Talking through a nanobody against the Rpo7 subunit of an archaeal RNA polymerase

Our target is the DNA-directed RNA polymerase subunit Rpo7 from Candidatus Thermoplasmatota, and the binder is a nanobody.

Target sequence: MGEDLEAVSSKIVQETFEGTMDKQDGLILVAENVERIGEGKIIHGDGAIYQDVAFDALTFKPEQHEVIDGIICDVVEFGAFCHIGPLDALIHKSQIMDDHIVIDAENKRMEGRETKHSLKVGDVVRARIVTISLNEMNPRESKIGLTMRQPGMGKQEWRREDSQ

Starting nanobody: QVQLVESGGGLVQAGGSLRLSCAASGFTSRIRYMRWYRQAPGKEREWVAAILRGGFAAYYADSVKGRFTISRDNAKNTVYLQMNSLKPEDTAVYYCNVAAKKRSPQIDDYWGQGTQVTVSA

The two are predicted to dock like this:
Amino acid sequence: MGEDLEAVSSKIVQETFEGTMDKQDGLILVAENVERIGEGKIIHGDGAIYQDVAFDALTFKPEQHEVIDGIICDVVEFGAFCHIGPLDALIHKSQIMDDHIVIDAENKRMEGRETKHSLKVGDVVRARIVTISLNEMNPRESKIGLTMRQPGMGKQEWRREDSQ
Amino acid sequence: QVQLVESGGGLVQAGGSLRLSCAASGFTSRIRYMRWYRQAPGKEREWVAAILRGGFAAYYADSVKGRFTISRDNAKNTVYLQMNSLKPEDTAVYYCNVAAKKRSPQIDDYWGQGTQVTVSA
Repeated sequence: MGEDLEAVSSKIVQETFEGTMDKQDGLILVAENVERIGEGKIIHGDGAIYQDVAFDALTFKPEQHEVIDGIICDVVEFGAFCHIGPLDALIHKSQIMDDHIVIDAENKRMEGRETKHSLKVGDVVRARIVTISLNEMNPRESKIGLTMRQPGMGKQEWRREDSQ
Repeated sequence: QVQLVESGGGLVQAGGSLRLSCAASGFTSRIRYMRWYRQAPGKEREWVAAILRGGFAAYYADSVKGRFTISRDNAKNTVYLQMNSLKPEDTAVYYCNVAAKKRSPQIDDYWGQGTQVTVSA
């Protein structure tokens, strides 16, 4: 019974919490090391056993000002979408580079007029998180805004020799 | 299977207003964003406005900022474009576009048939 209860508790915790989000802990990716706390309780009229548990969680919680690496997954007229792990973020066109940008949304690419620096789907970039609005009900609708207009950001080949 | 139906176009005098609608149906995949484009005779199609899933972030081309407002009704899967202070240069066929994930990592674009907007001087 203890073995069965531990396995059931682990499965229930994983099914209940993996893929959920809250604003304090972020997105729960993996729940593991489930430990039962105290004895199970039976609530009259319910017939179910209620068990307090503790568990470890691997989480993804984006933080303001955090520097991350991401992969460009779309280029549109207002910027570029970027995979930053389990969530997508947006780099607004004003935050991509210190240049006038010509965007070719049909071919999913953009280019700076003076620098000729380019960005396209598949490019690996470094960016800083500047805005966060997490959506607990639909985590994939969370709004994460990035900037690449700071020293050391953007594509590796964009880096100036002296790092600004 | 996927259908986008624009409506609300027509003839209006300069300074007038129109509200375009785009009803989306048949989407089983996750919609990422919805956009309006326009194409005047002899010109390239140009982007006008976009709204992200969730309905709270909207973006506009410089030529329409302050005059046009994009919005959506998630319950009806419908996006709207309120066009105020219309100018003759706004004359174009307006197209609705939906970007949705069909297969990871690919995003597919879906297009409507267009609705004509004509702004007389």

Everything that follows, structures and outcomes alike, is computed: the rankings come from a model's own judgement of the interface, and nobody has measured any binding here.

Round one is Tyr59Leu, in the second binding loop, CDR2, with the starting design as the parent. The edit comes out far behind in the prediction, so the parent stays. In the parent, the binder's Tyr59 lies against three target residues, Phe78, Leu90 and His92. With leucine there, the model no longer settles on a believable way of docking. Leucine is greasy enough for this patch, but it lacks the aromatic ring, and that may be what is missed.

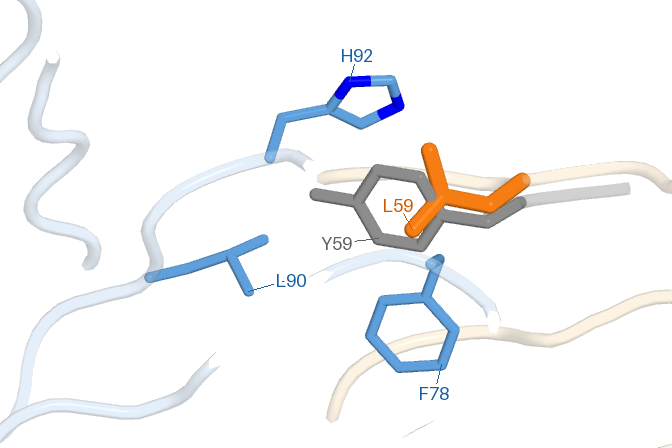
Close-up of Tyr59Leu, with the old side chain in gray, the new one in orange and the target's Phe78, Leu90 and His92 in blue. These views use one predicted model apiece and draw its polar contacts as dashes; a bond that most other predictions lack is treated as absent in the text.

Round two stays in CDR2 with Ala57Glu. This one comes out ahead in the prediction and becomes the parent. Alanine is small, and at 57 it only grazes the target's Lys143. Glutamate reaches that lysine and rests against it. The likely reason is charge: an acidic side chain beside a basic one.

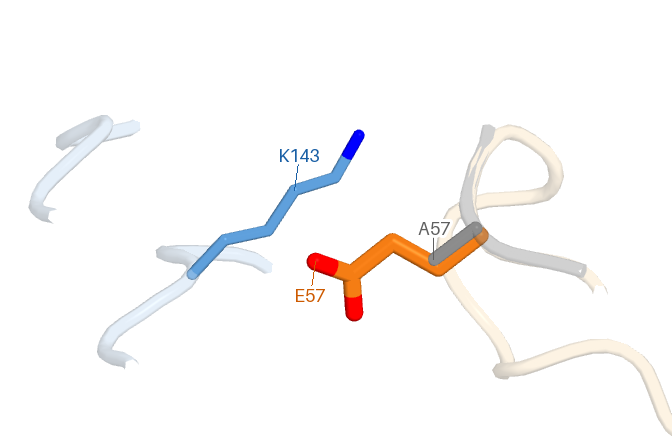
Close-up of Ala57Glu, with the target's Lys143.

Round three moves to the first loop, CDR1, with Tyr33Gly. In silico the edit underperforms the parent by a wide margin, and it is dropped. Tyr33 hydrogen-bonds to the target's Asp74 and covers Val76 and Phe81. Glycine has no side chain to do any of that. The nanobody is now placed differently on the target, and residue 33 is left with a hydrogen bond from its own backbone to the target's Glu35. Losing so large a side chain probably removes an anchor for the original placement.

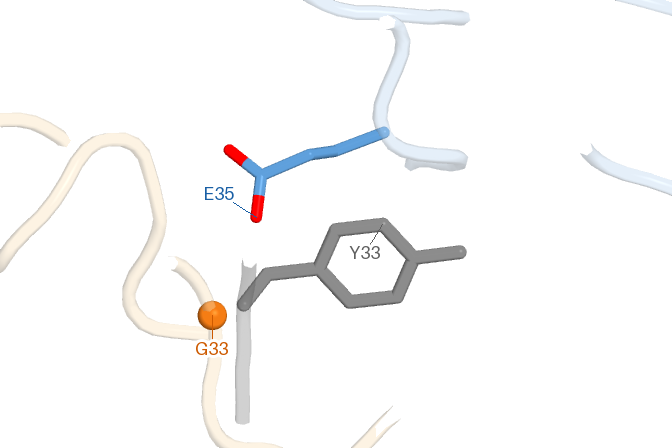
Close-up of Tyr33Gly, with the old binder laid onto the new pose and the target's Glu35 shown.

In round four the edit is Arg32Phe, also in CDR1. It outperforms the parent in silico and is carried forward. The old arginine touches the target's Phe81 and forms a salt bridge with Asp88. Phenylalanine gives up the salt bridge, keeps Phe81, and still lies against Asp88. A plausible reading is that an aromatic ring suits Phe81 well enough to outweigh the lost charge pair.

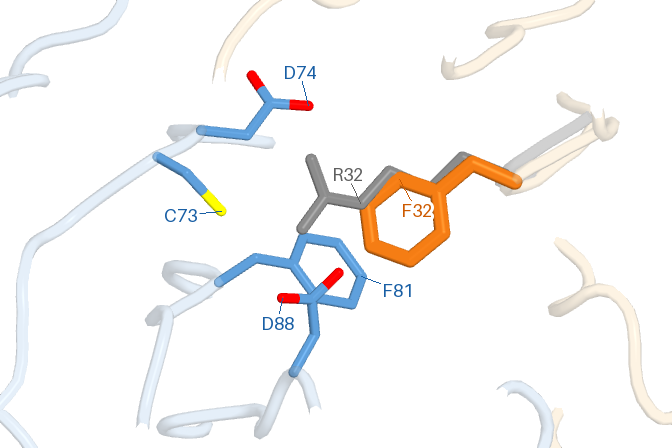
Close-up of Arg32Phe, with the target's Cys73, Asp74, Phe81 and Asp88.

Round five, back in CDR2, is Gly54Asn. Again the prediction puts the edit ahead, and asparagine stays in the parent. Glycine at 54 makes only slight contact with the target's Glu141 and Lys143. Asparagine settles against Glu141. The gain may come simply from having a side chain, a polar one, where there was none.

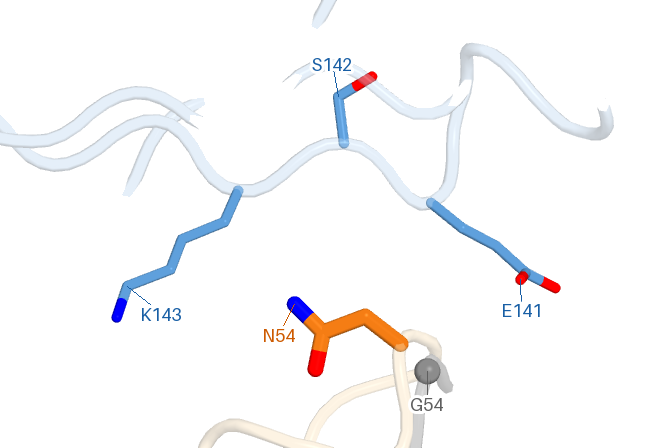
Close-up of Gly54Asn, with the target's Glu141, Ser142 and Lys143.

Round six makes two edits together, Glu57Gln/Tyr59Val, both in CDR2. The pair comes out far behind, and the parent is kept. Before the change, Glu57 sits on the target's Lys143 and Tyr59 covers Phe78, Leu90 and His92. Afterwards there is no docking the model trusts, so there are no new contacts to read. Valine, like the leucine of round one, has no ring to offer, which makes it a natural suspect. Still, nothing here isolates the glutamine.

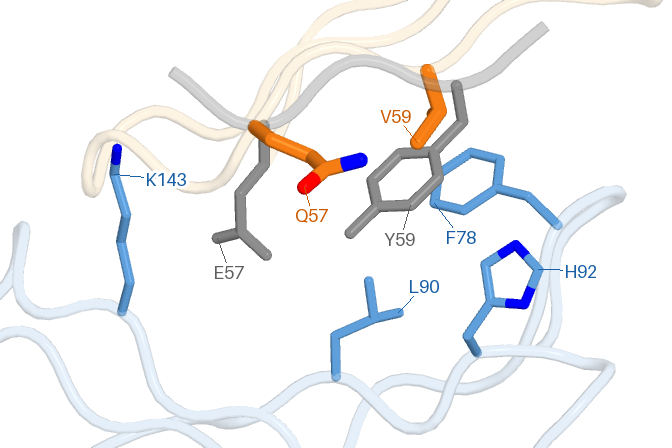
Close-up of Glu57Gln/Tyr59Val, with the target's Phe78, Leu90, His92 and Lys143.

Round seven is another pair, Arg35Lys/Tyr59Arg, one edit in CDR1 and one in CDR2. It underperforms badly in silico, and neither edit is kept. The parent's Arg35 makes a salt bridge with the target's Glu77, while Tyr59 does its usual work on Phe78, Leu90 and His92. Once more the model finds no dependable placement. A charged arginine seems a poor substitute for tyrosine on a largely greasy patch, but the lysine changed at the same time, so the blame can't be divided.

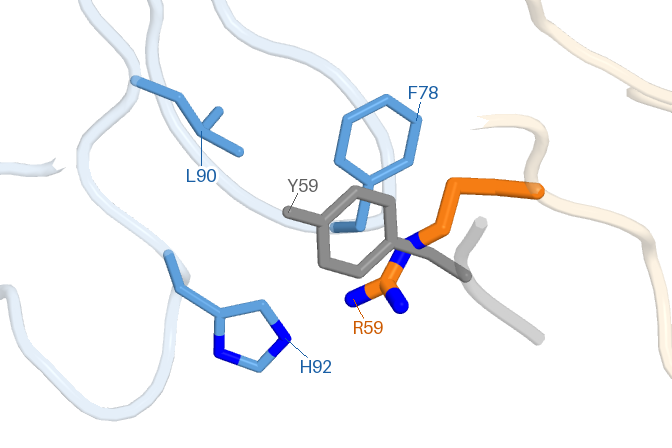
Close-up of Tyr59Arg, with the target's Phe78, Leu90 and His92.

Round eight is Arg53Leu in CDR2. Edit and parent come out level in the prediction, and the parent stays. Arg53 touches the target's Glu141 and pairs with its charge. Leucine keeps the touch and loses the salt bridge. So that charge pair, although it looks good on paper, seems to count for little in this prediction.

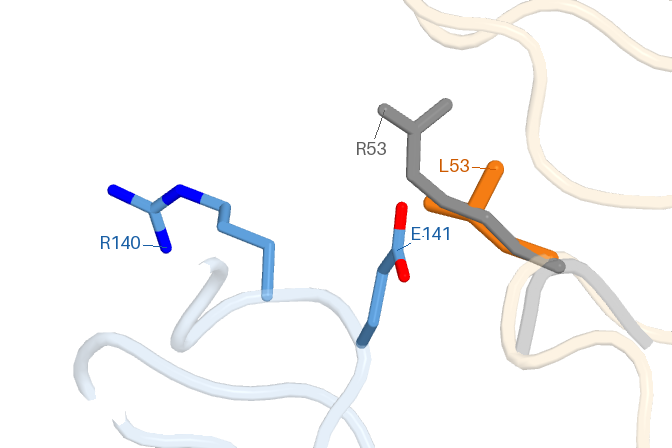
Close-up of Arg53Leu, with the target's Arg140 and Glu141.

Round nine returns to position 54 with Asn54Lys. The edit comes out behind, and asparagine remains. That is a puzzle, because lysine still lies against the target's Glu141 and its side chain adds a hydrogen bond to the backbone of Ser142. Even the awkward closeness of the binder's Arg30 to the target's Arg140, two positive charges, is relieved. The contacts listed don't explain the drop.

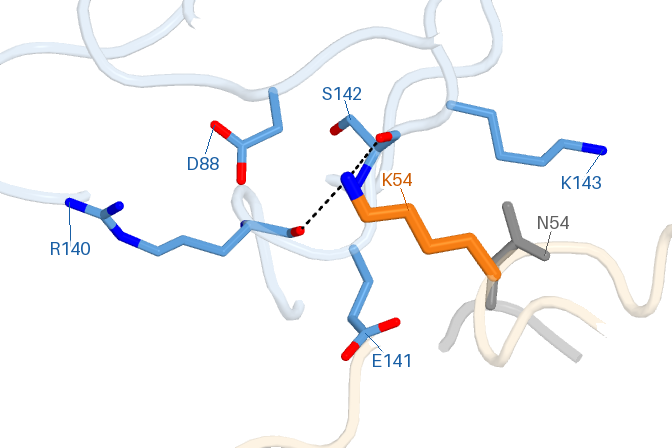
Close-up of Asn54Lys, with the target's Asp88, Arg140, Glu141, Ser142 and Lys143.

Round ten is Leu52Gln, in CDR2. It underperforms the parent in silico and goes no further. Leu52 rests on two target phenylalanines, Phe78 and Phe81. Glutamine holds on to Phe81 but loses Phe78. A polar side chain is probably less at home between those rings than a greasy one.

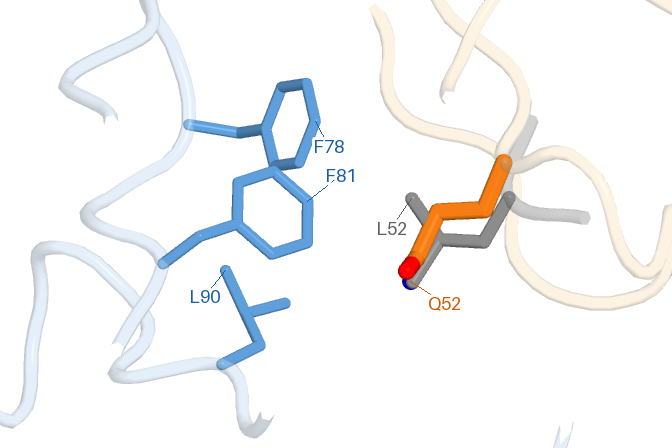
Close-up of Leu52Gln, with the target's Phe78, Phe81 and Leu90.

Round eleven pairs Arg53Gln in CDR2 with Pro105Leu in the third loop, CDR3. Together they outperform the parent in silico, and both are carried forward. At 53, the salt bridge to the target's Glu141 goes, but glutamine lies against both Arg140 and Glu141. At 105, proline has no steady contact, whereas leucine reaches Ile71 and Cys73. Elsewhere, the binder's Arg30 picks up a salt bridge with Asp88, and Ser104 now touches His83. The new greasy contact at 105 is an attractive explanation, but the two edits were never tested apart, so the credit is shared.

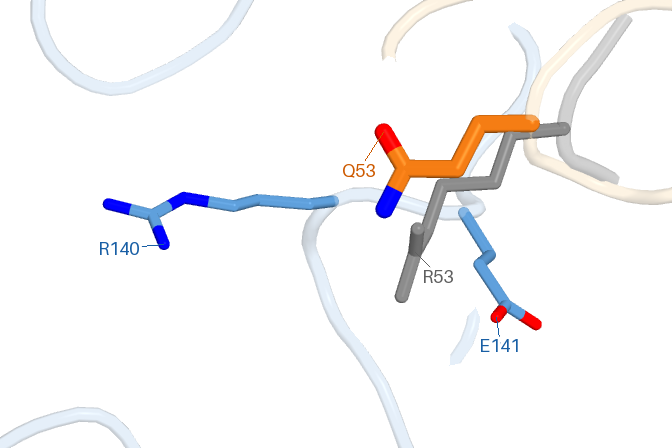
Close-up of Arg53Gln, with the target's Arg140 and Glu141.

Round twelve is Arg30Lys/Asn54Asp, in CDR1 and CDR2. The pair comes out behind in the prediction, and the parent holds. Aspartate does gain something, a salt bridge with the target's Lys143, and Gln53 adds a hydrogen bond to the backbone of Arg140. Against that, Lys30 loses the salt bridge Arg30 had with Asp88 and hardly meets the target at all, Asp54 no longer touches Glu141, and Phe56 comes away from Lys143. The losses may simply outweigh the gains, though we can't say which edit matters more.

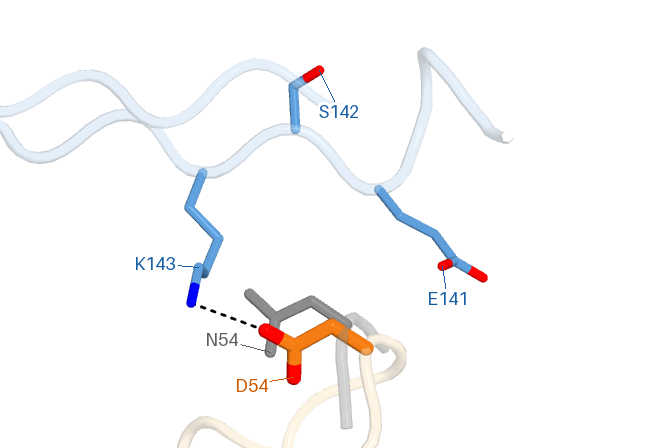
Close-up of Asn54Asp, with the target's Glu141, Ser142 and Lys143.

Round thirteen tries Leu52Phe. The edit lands far behind the parent, and leucine stays. On contacts alone you might expect otherwise: phenylalanine keeps Phe78 and Phe81 and adds Leu90, while Glu57 forms a salt bridge with Lys143 and the binder's Lys101 meets Asp88. The one listed loss is Asn54's contact with Glu141. Perhaps the larger ring crowds its surroundings, but the contacts don't show that directly.

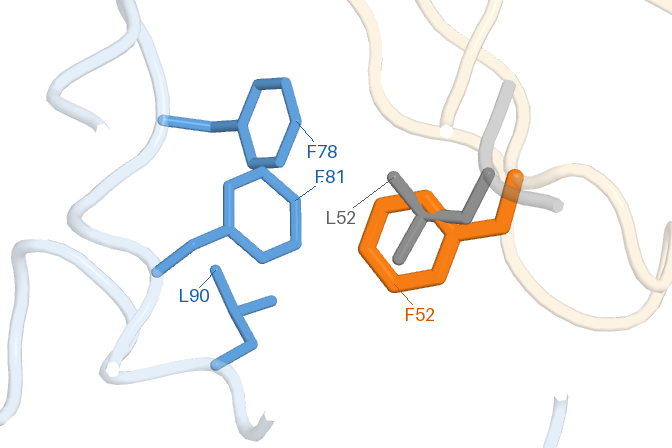
Close-up of Leu52Phe, with the target's Phe78, Phe81 and Leu90.

Round fourteen keeps to the same position with Leu52Glu. It too underperforms in silico, and is set aside. Glutamate only skims Phe78, Phe81 and Leu90. Around it, Trp47 loses Phe78, Phe56 loses Lys143 and Tyr59 loses Leu90. A salt bridge from Glu57 to Lys143 and a contact from Leu105 to His83 don't make up for it. A negative charge facing greasy rings is the likely problem.

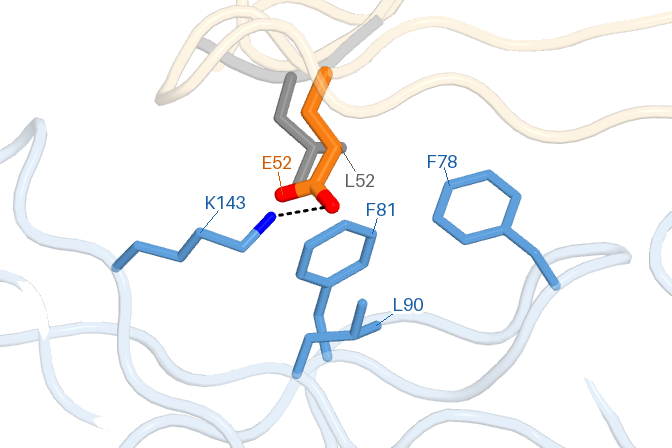
Close-up of Leu52Glu, with the target's Phe78, Phe81, Leu90 and Lys143.

Round fifteen is Ser104Pro, in CDR3. The prediction can hardly separate it from the parent, which stays as it is. Serine hydrogen-bonds to the target's His83 and rests against it. Proline loses the hydrogen bond and keeps the contact, so that bond seems to add little here.

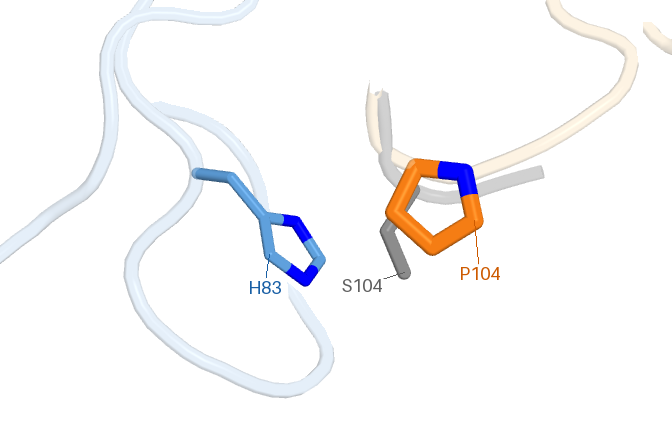
Close-up of Ser104Pro, with the target's His83.

Round sixteen is Arg35Tyr, in CDR1. The edit falls far behind in the prediction, and arginine is kept. Arg35 has its salt bridge with the target's Glu77, despite sitting near the like-charged Lys108. With tyrosine, the model again can't commit to a placement. Losing the positive charge opposite Glu77 is the simplest explanation.

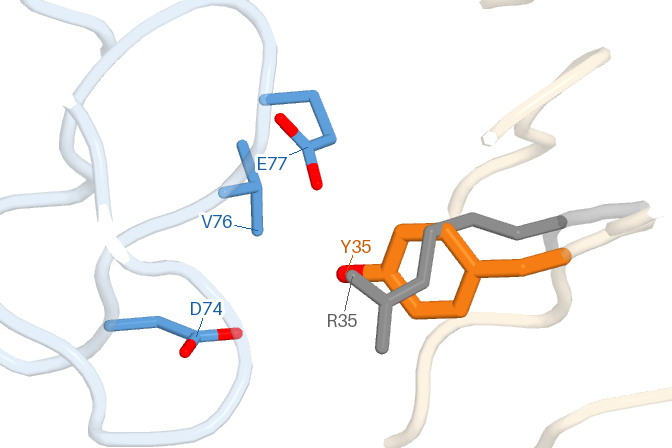
Close-up of Arg35Tyr, with the target's Asp74, Val76 and Glu77.

That leaves the parent from round eleven as the overall best, predicted to be far better than the starting design. It carries Arg32Phe, Arg53Gln, Gly54Asn, Ala57Glu and Pro105Leu.

Final nanobody: QVQLVESGGGLVQAGGSLRLSCAASGFTSRIFYMRWYRQAPGKEREWVAAILQNGFEAYYADSVKGRFTISRDNAKNTVYLQMNSLKPEDTAVYYCNVAAKKRSLQIDDYWGQGTQVTVSA

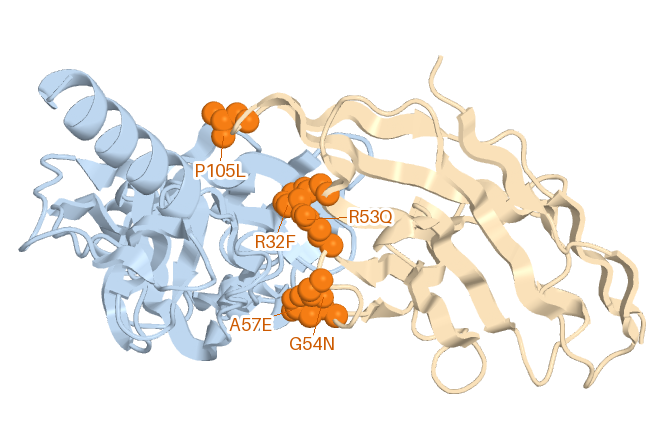
The whole final complex, with the target in pale blue, the binder in pale orange, and the side chains that differ from the start as orange spheres.

So what does this target want from a binder? The predictions favor a greasy, aromatic centre with charges placed around it. Tyr59 belongs over Phe78, Leu90 and His92; leucine fails there alone, and valine and arginine fail in company. Position 52 wants leucine, facing Phe78 and Phe81: avoid polar or charged side chains, and don't assume a bigger ring is better. In CDR1, keep Tyr33 for Asp74, Val76 and Phe81, put phenylalanine at 32 against Phe81, and keep Arg35 opposite Glu77.

Towards the edge, glutamate at 57 suits Lys143, and asparagine at 54 is favored over glycine and lysine; aspartate there was only tried alongside another change. Position 53 is forgiving, since its salt bridge can go at no clear cost. Leucine at 105, reaching Ile71 and Cys73, looks promising, but it arrived with Arg53Gln, so hold that lesson loosely. And don't simply count contacts: at 52 and 54, edits that added some still came out behind.